A lone tryptophan sits on a helix of this target, a universal stress protein from Aquificota, beside a largely hydrophobic strand near the end of the chain. The site takes in both, along with nearby stretches rich in lysine and arginine.

The target sequence is: MELRRIVVCVDFSAITPKVLDWAGEEAKRFGAKVELVHVLEETMPRLAQEMLDLHTLYDKLKEVTVKKLDELKEEIEGKFGIEAETKILNGEPFDAILDYLEETKPDLVMVGAHGKKGVRRILLGSVSEKVARKSPVNVAIVKY

The starting design, a 65-residue minibinder, is: MTLAELVAEAAEVADDFEPYERDDGSYAFALESDRGNLVLFIDGELDGTSRALLRSFIRYFRRRR

Modelled complex:
């Protein structure tokens, strides 16, 4: 078995279903386990910091995220007949992902790249670009 | 499977396929098709695992043709 663990970085964007489809096919082919990873940012935008109850907001975001990841996990497990798990990381997306990859050393990390719709000028410094440049493991970038 | 065989197989299914060796000795493979685009970055040398990954991605495109 040449591939055992695949990490998929999930941002819940329009590209997420395509990334999961590729990950599920690869996991099925190799008998690999998939881990769906999402980073919850600890630094809130300044406008969000003006809200009266940041603890409640963060807890709610985490609850929603857990539910979303679990739904995706069940969907790909059912569609591809594979084993999947979920993981929530905290912190800055790039730093958190890199630290996780260094710690766990999966065989592959899969990341979606945003198309031109909805994202215009943030390609430079994007999480997917930075992961591709600095990852200690093989990287597949899925684009439209 | 040899790299040359993988390159030939990729050329059959992708609209564009471009392998290259990067300055640090690692490899990148861009596969483009009507179905979508993928760039695979190999950490380190092209070994059995990286070849299997490349072959599997190539077959993903073939399966949908």
């Amino acid at each position: 078995m040449e591939l055992r663990r695949i990490v998929v970085c999930v941002d819940f964007s329009a590209i997420t279903p395509k990334v999961l489809d590729w990950a599920g096919e690869e996991a099925k082919r190799f008998g690999a386990k998939v881990e769906l990873v999402h980073v919850l940012e600890e630094t809130m935008p300044r406008l969000a910091q003006e809200m009266l109850d940041l603890h409640t907001l963060y807890d709610k975001l985490k609850e929603v995220t857990v539910k979303k990841l679990d739904e995706l996990k069940e969907e790909i497990e059912g569609k591809f007949g594979i084993e999947a798990e979920t993981k929530i990381l905290n912190g800055e997306p790039f730093d958190a992902i890199l630290d996780y990859l260094e710690e766990t050393k999966p065989d592959l990390v899969m990341v979606g790249a945003h198309g031109k719709k909805g994202v215009r000028r943030i390609l430079l410094g994007s999480v997917s670009e930075k992961v591709a440049r600095k990852s200690p493991v093989n990287v597949a970038i899925v684009k439209y | 499977m040899t790299l040359a065989e993988l390159v030939a197989e990729a050329a059959e299914v992708a609209d564009d396929f471009e392998p290259y060796e990067r300055d640090d000795g690692s490899y990148a493979f861009a596969l483009e098709s009507d179905r979508g685009n993928l760039v695979l970055f190999i950490d380190g040398e092209l070994d059995g695992t990286s070849r299997a990954l490349l072959r599997s991605f190539i077959r993903y495109f073939r399966r949908r043709r």

Every structure here is modeled, and every statement about binding is a prediction from that model rather than a measurement.

At the start, the binder's third strand pairs with the target, its N37, V39 and F41 making backbone hydrogen bonds to target K143, I141 and V139. Binder L38, F57, Y60 and F61 gather around the tryptophan, W22. Each mutant is made from the current lead, the best design so far, and compared with it.

The first mutant, F41->K, leaves predicted binding about the same. The phenylalanine lies against target A132, V139 and I141, whereas the lysine hydrogen bonds to target P136 and N138. The binder shifts, losing strand pairing while its R22 reaches target K134. New contacts may offset the lost ones, and the starting design remains the current lead.

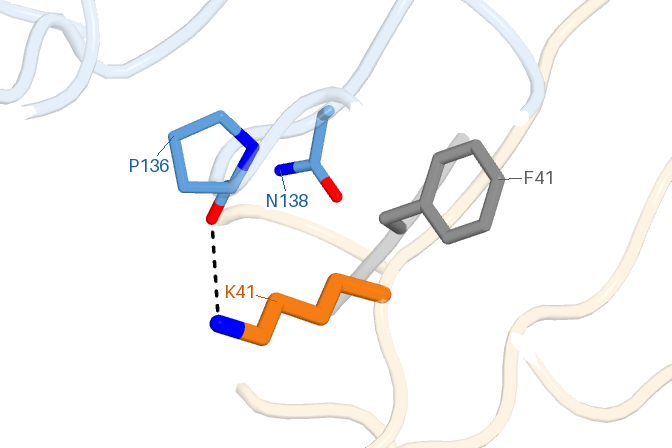
F41->K near target P136 and N138, with the old binder laid onto the new pose, the old side chain gray, the new one orange and target residues blue. Each close-up shows one of several predicted models, with close polar atoms joined by dashes; the text follows the consensus of the predictions, so the two can differ.

With D43->N, predicted binding is stronger. This third-strand residue keeps its contacts with target P136, V137 and N138 and adds a hydrogen bond to the P136 backbone. An amide can donate a hydrogen to a carbonyl where a charged aspartate cannot, which probably explains the gain. This mutant becomes the current lead.

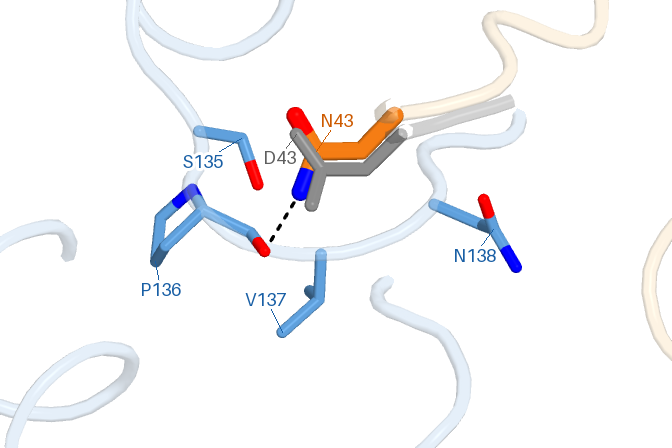
D43->N beside target S135, P136, V137 and N138.

N37->R makes no appreciable difference to the calculation and is set aside. In the loop before the third strand, arginine gives up the asparagine's contacts with target Y144 but keeps the backbone pairing with target K143, which either residue can supply.

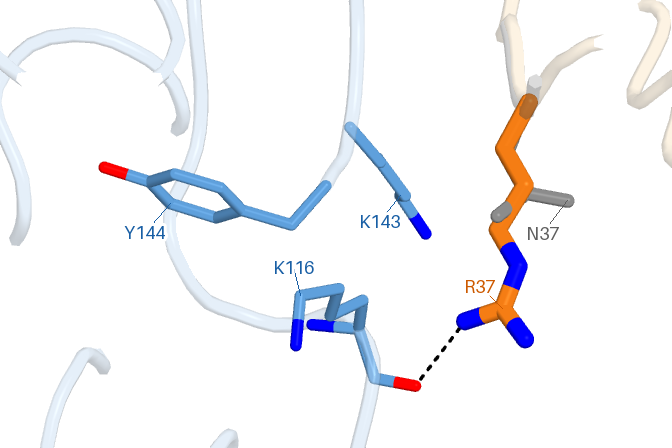
N37->R with target K116, K143 and Y144.

Predicted binding is essentially unchanged by E32->D. The second-strand glutamate only grazes target G118, and the shorter aspartate finds no lasting partner. Binder contacts with target Y144 and I122 also lapse, at no evident cost. The current lead keeps E32.

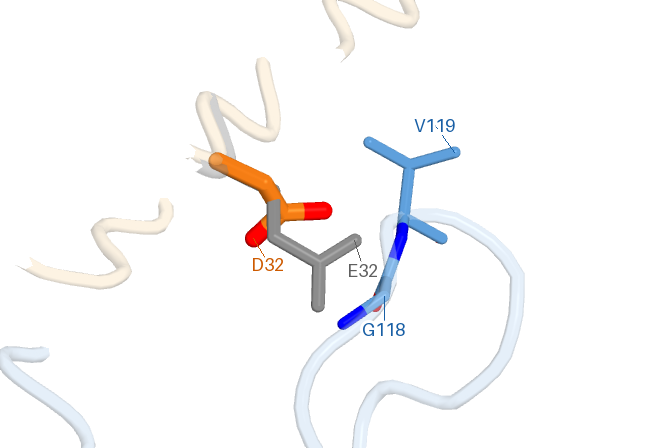
E32->D near target G118 and V119.

G48->A, in the binder's second helix, comes out level in the calculation. Glycine brushes target M1, while alanine has no consistent contact. The position seems peripheral, and the mutation is not kept.

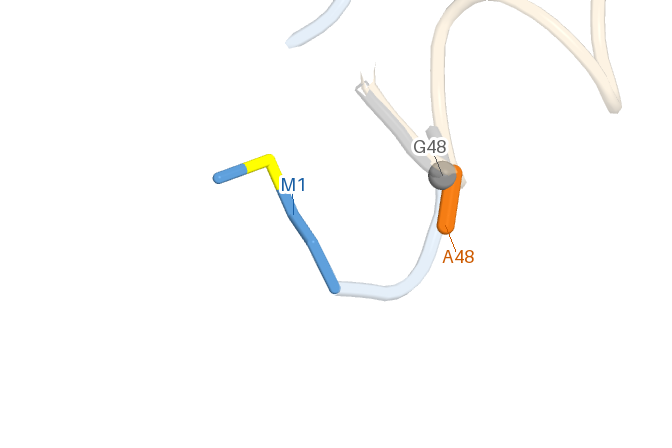
G48->A alongside target M1.

The next mutant combines V39->A and F41->G, and predicted binding is far weaker. In the current lead both positions pair with the target strand, and the F41 ring rests on target I122, A132 and I141. The mutant cannot be placed reliably on the target and is dropped. Lost hydrophobic bulk and glycine's tendency to loosen a strand are plausible causes, though the two mutations cannot be judged separately.

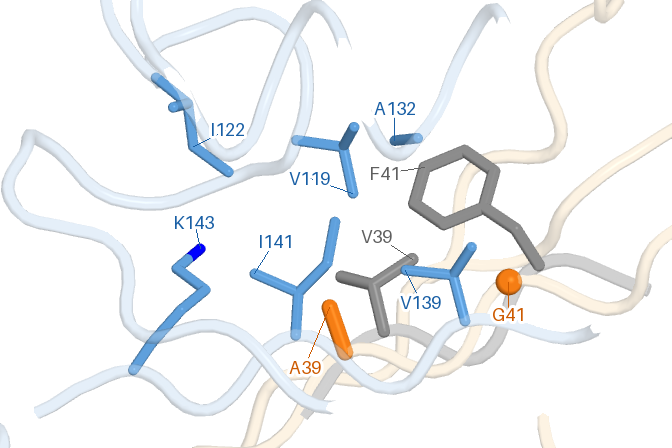
V39->A and F41->G among target I122, A132, V139 and I141.

L40->A together with R63->Q is favored by the calculation. On the third strand, leucine presses against target A140, whereas alanine just skims V139 and A140. On the second helix, glutamine removes a positive charge near target R29 and makes no stable contact itself. The binder's first strand gains contacts, D16 with target V119 and both Y20 and R22 with target R133, although binder N37 and F57 lose some. A smaller side chain may let the binder settle differently, and reduced repulsion may help. Both mutations enter the current lead, their shares unknown.

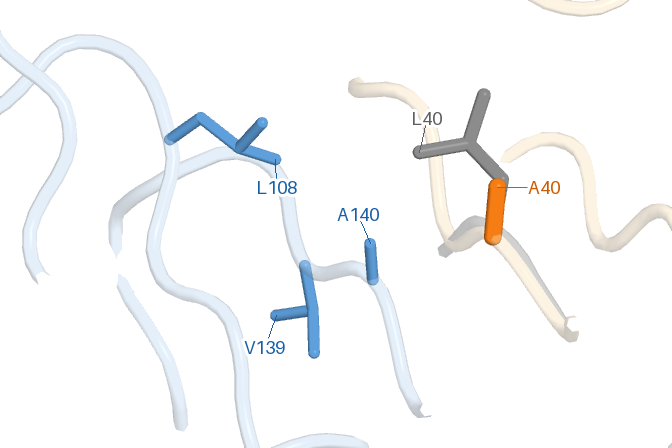
L40->A facing target L108, V139 and A140.

R22->Q makes predicted binding much weaker. From the first strand, the arginine hydrogen bonds to the backbones of target A132, S135 and V137 and leans on R133. With glutamine, no dependable pose emerges. Arginine's long reach and multiple donors suit the carbonyls exposed at the end of a helix, and a shorter, neutral amide probably cannot bridge them. R22 stays.

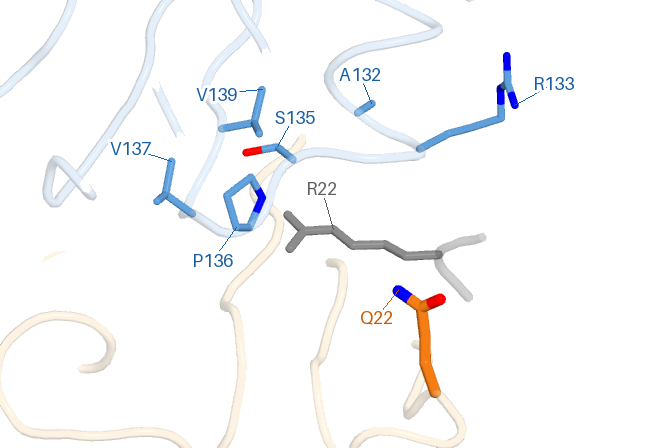
R22->Q, with the mutant laid onto the earlier design's pose, near target A132, R133, S135 and V137.

For F41->H with T49->L, predicted binding is weaker, and neither is adopted. Histidine preserves the strand pairing and still meets target A132 and I141, but loses the phenylalanine's packing against V119, I122 and V139. Leucine, on the second helix, touches target L3 and D107 as threonine does. Binder Y20 and R22 also slip off target R133. The smaller, more polar ring is the likelier culprit, but the pair does not isolate it.

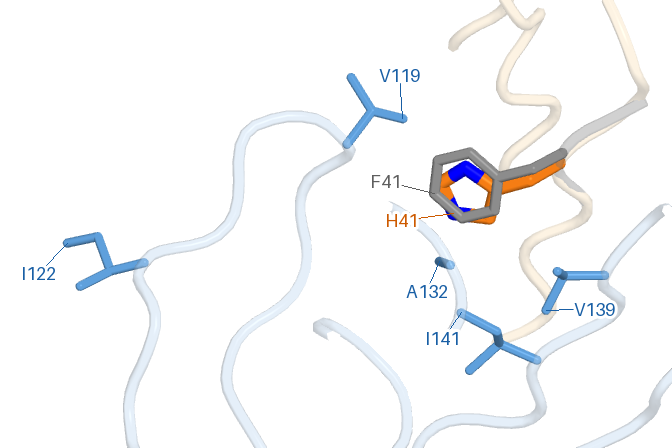
F41->H with target V119, I122, A132, V139 and I141.

Pairing N37->D with R59->Q gives stronger predicted binding. Aspartate keeps the backbone bond to target K143, though the asparagine's hydrogen bond to K18 goes. On the second helix, glutamine replaces a like-charge encounter with target R29 by a hydrogen bond. Binder D15 and D34 also engage target K117. Both mutations make the binder more negative, which may suit this basic surface, and both are carried forward.

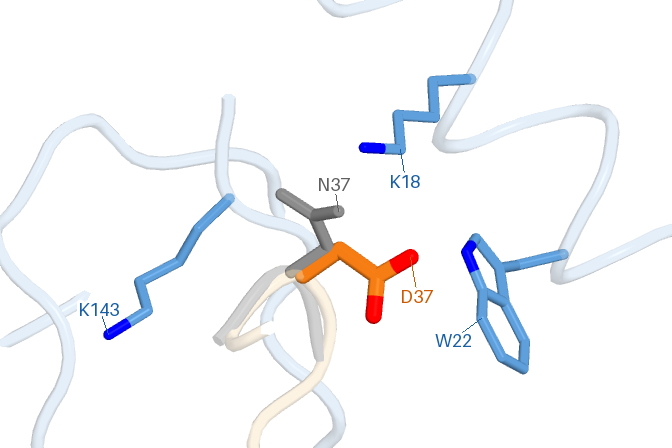
N37->D near target K18, W22 and K143.

L38->H with Q59->R is favored by the calculation and becomes the current lead. On the third strand, histidine stays against target W22 but lacks the leucine's contact with V142. Binder F57 gains target E26 and L108, and binder F61 gains W22. Position 59 returns to arginine, trading its hydrogen bond for a like charge beside target R29. Improved packing around the tryptophan may outweigh that trade, although neither mutation is tested alone.

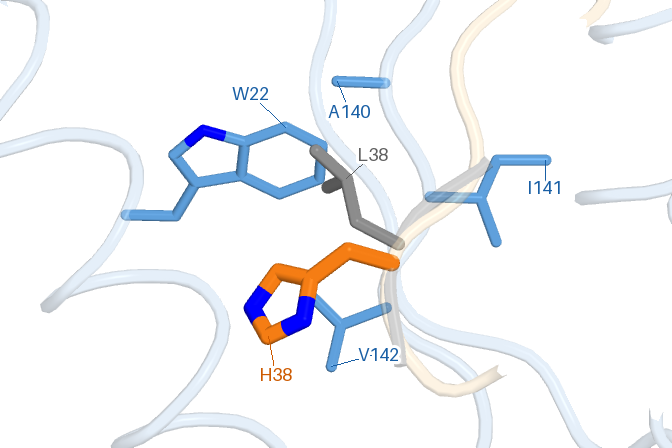
L38->H beside target W22, A140, I141 and V142.

When D37->R and V39->E are made together, predicted binding is far weaker. In the current lead, D37 pairs with the backbone of target K143, while V39 pairs with I141 and nestles against V119 and K143. The mutant has no trustworthy pose, so there are no new contacts to interpret, and it is discarded.

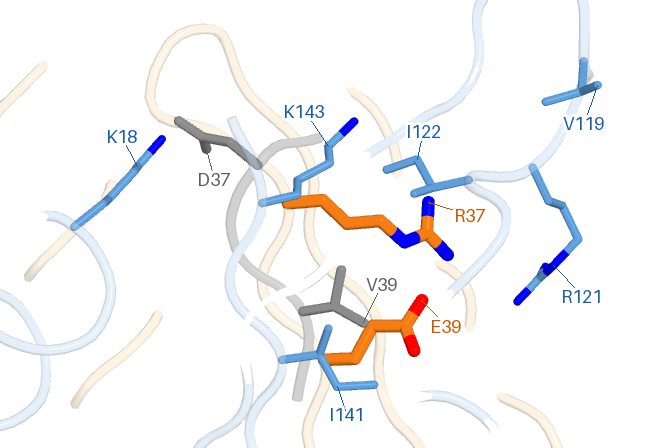
D37->R and V39->E among target K18, V119, I141 and K143.

D37->R alone is disfavored by the calculation. The backbone bond to target K143 survives, but arginine brings a positive charge close to target K18. Binder D15 loses its salt bridge, and D34 its hydrogen bond, to target K117. Since arginine is a neutral replacement for asparagine in an earlier lead, the cost here may reflect losing aspartate as much as gaining arginine. D37 is retained.

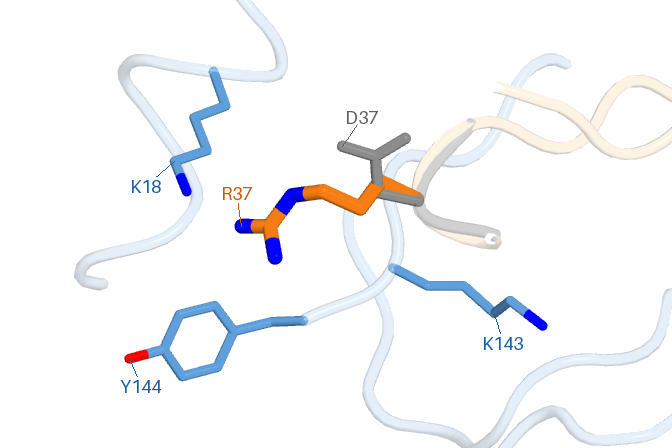
D37->R with target K18, K143 and Y144.

With V39->E alone, predicted binding is weaker. Glutamate keeps the pairing with target I141 and forms a salt bridge to K143, but gives up the valine's packing. Binder D16 also moves from target V119 to R120. The new salt bridges apparently do not repay the lost contacts, so V39 stays. Each half of the D37->R and V39->E pair is thus disfavored, though less severely than the two together.

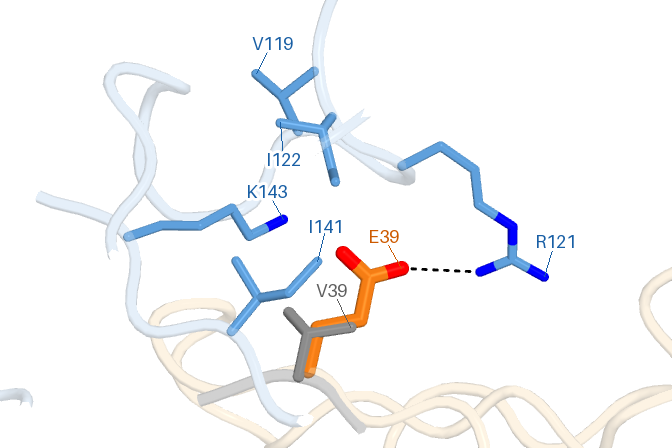
V39->E near target V119, I122, I141 and K143.

Y27->P is strongly disfavored by the calculation and is left behind. Neither residue has a lasting contact with the target, so direct contacts do not explain the result. Proline lacks a backbone amide hydrogen and may distort the second strand and the sheet around it. That would fit the loss of contacts from binder Y20, R22 and N43 to target R133, A132 and V137, respectively.

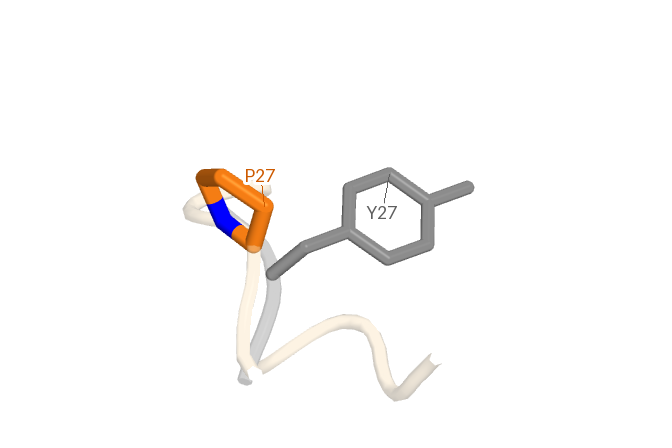
Y27->P, with no target residue close enough to be drawn.

Combining Y20->F and F41->R leaves predicted binding much weaker. On the first strand, tyrosine rests against target R133, whereas phenylalanine loses that hold. Arginine at 41 keeps only the backbone bond to target V139, with none of the ring's hydrophobic packing. Binder D16 and E18 also lose contacts with target V119 and R120. Placing a charge at a nonpolar patch may be costly, but the neutral F41->K result, with its shifted pose, cautions against blaming position 41 alone.

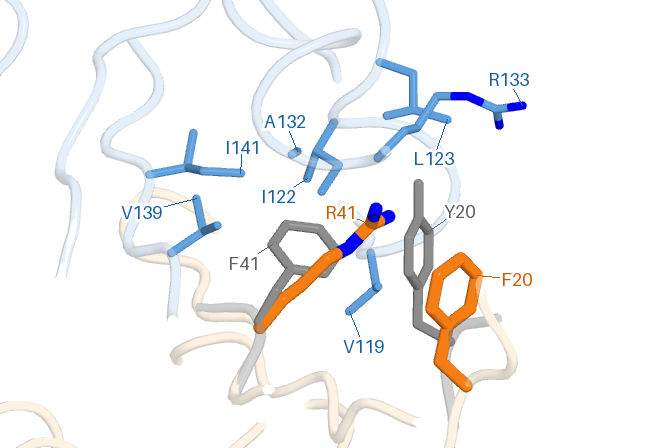
Y20->F and F41->R among target I122, A132, R133, V139 and I141.

The best design overall is therefore the lead produced by L38->H and Q59->R. It differs from the start by N37->D, L38->H, L40->A, D43->N and R63->Q. Its predicted binding is far stronger than the starting design's, and its interface is modeled with confidence.

Its sequence is: MTLAELVAEAAEVADDFEPYERDDGSYAFALESDRGDHVAFINGELDGTSRALLRSFIRYFRQRR

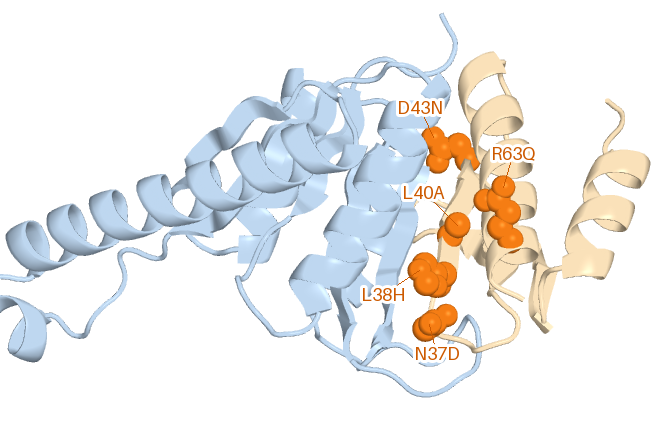
The whole final complex, with the target pale blue, the binder pale orange and side chains that differ from the start as orange spheres.

For this target, the predictions favor a binder whose positions 37, 39 and 41 pair with the backbone of target K143, I141 and V139. Valine at 39 and phenylalanine at 41 cover the adjoining hydrophobic surface, and position 43 does better as an amide than as an acid. Arginine at binder 22 reaches the backbone at the end of the target helix carrying A132. Aromatic side chains at binder 38, 57, 60 and 61 surround target W22, while acidic D15, E18, D23 and E32 meet the target's lysines and arginines, though most of these positions are not probed by mutation. Aspartate at 37, histidine at 38, alanine at 40 and glutamine at 63 are favored, each having arrived with a second mutation.

The predictions argue against stripping the side chains from binder 39 and 41 together, putting glutamate at 39, replacing D37 with arginine or shortening R22 to glutamine. No mutant that gives up F41 improves predicted binding. They also favor keeping proline out of the supporting strand at position 27, even though that residue makes no lasting contact with the target.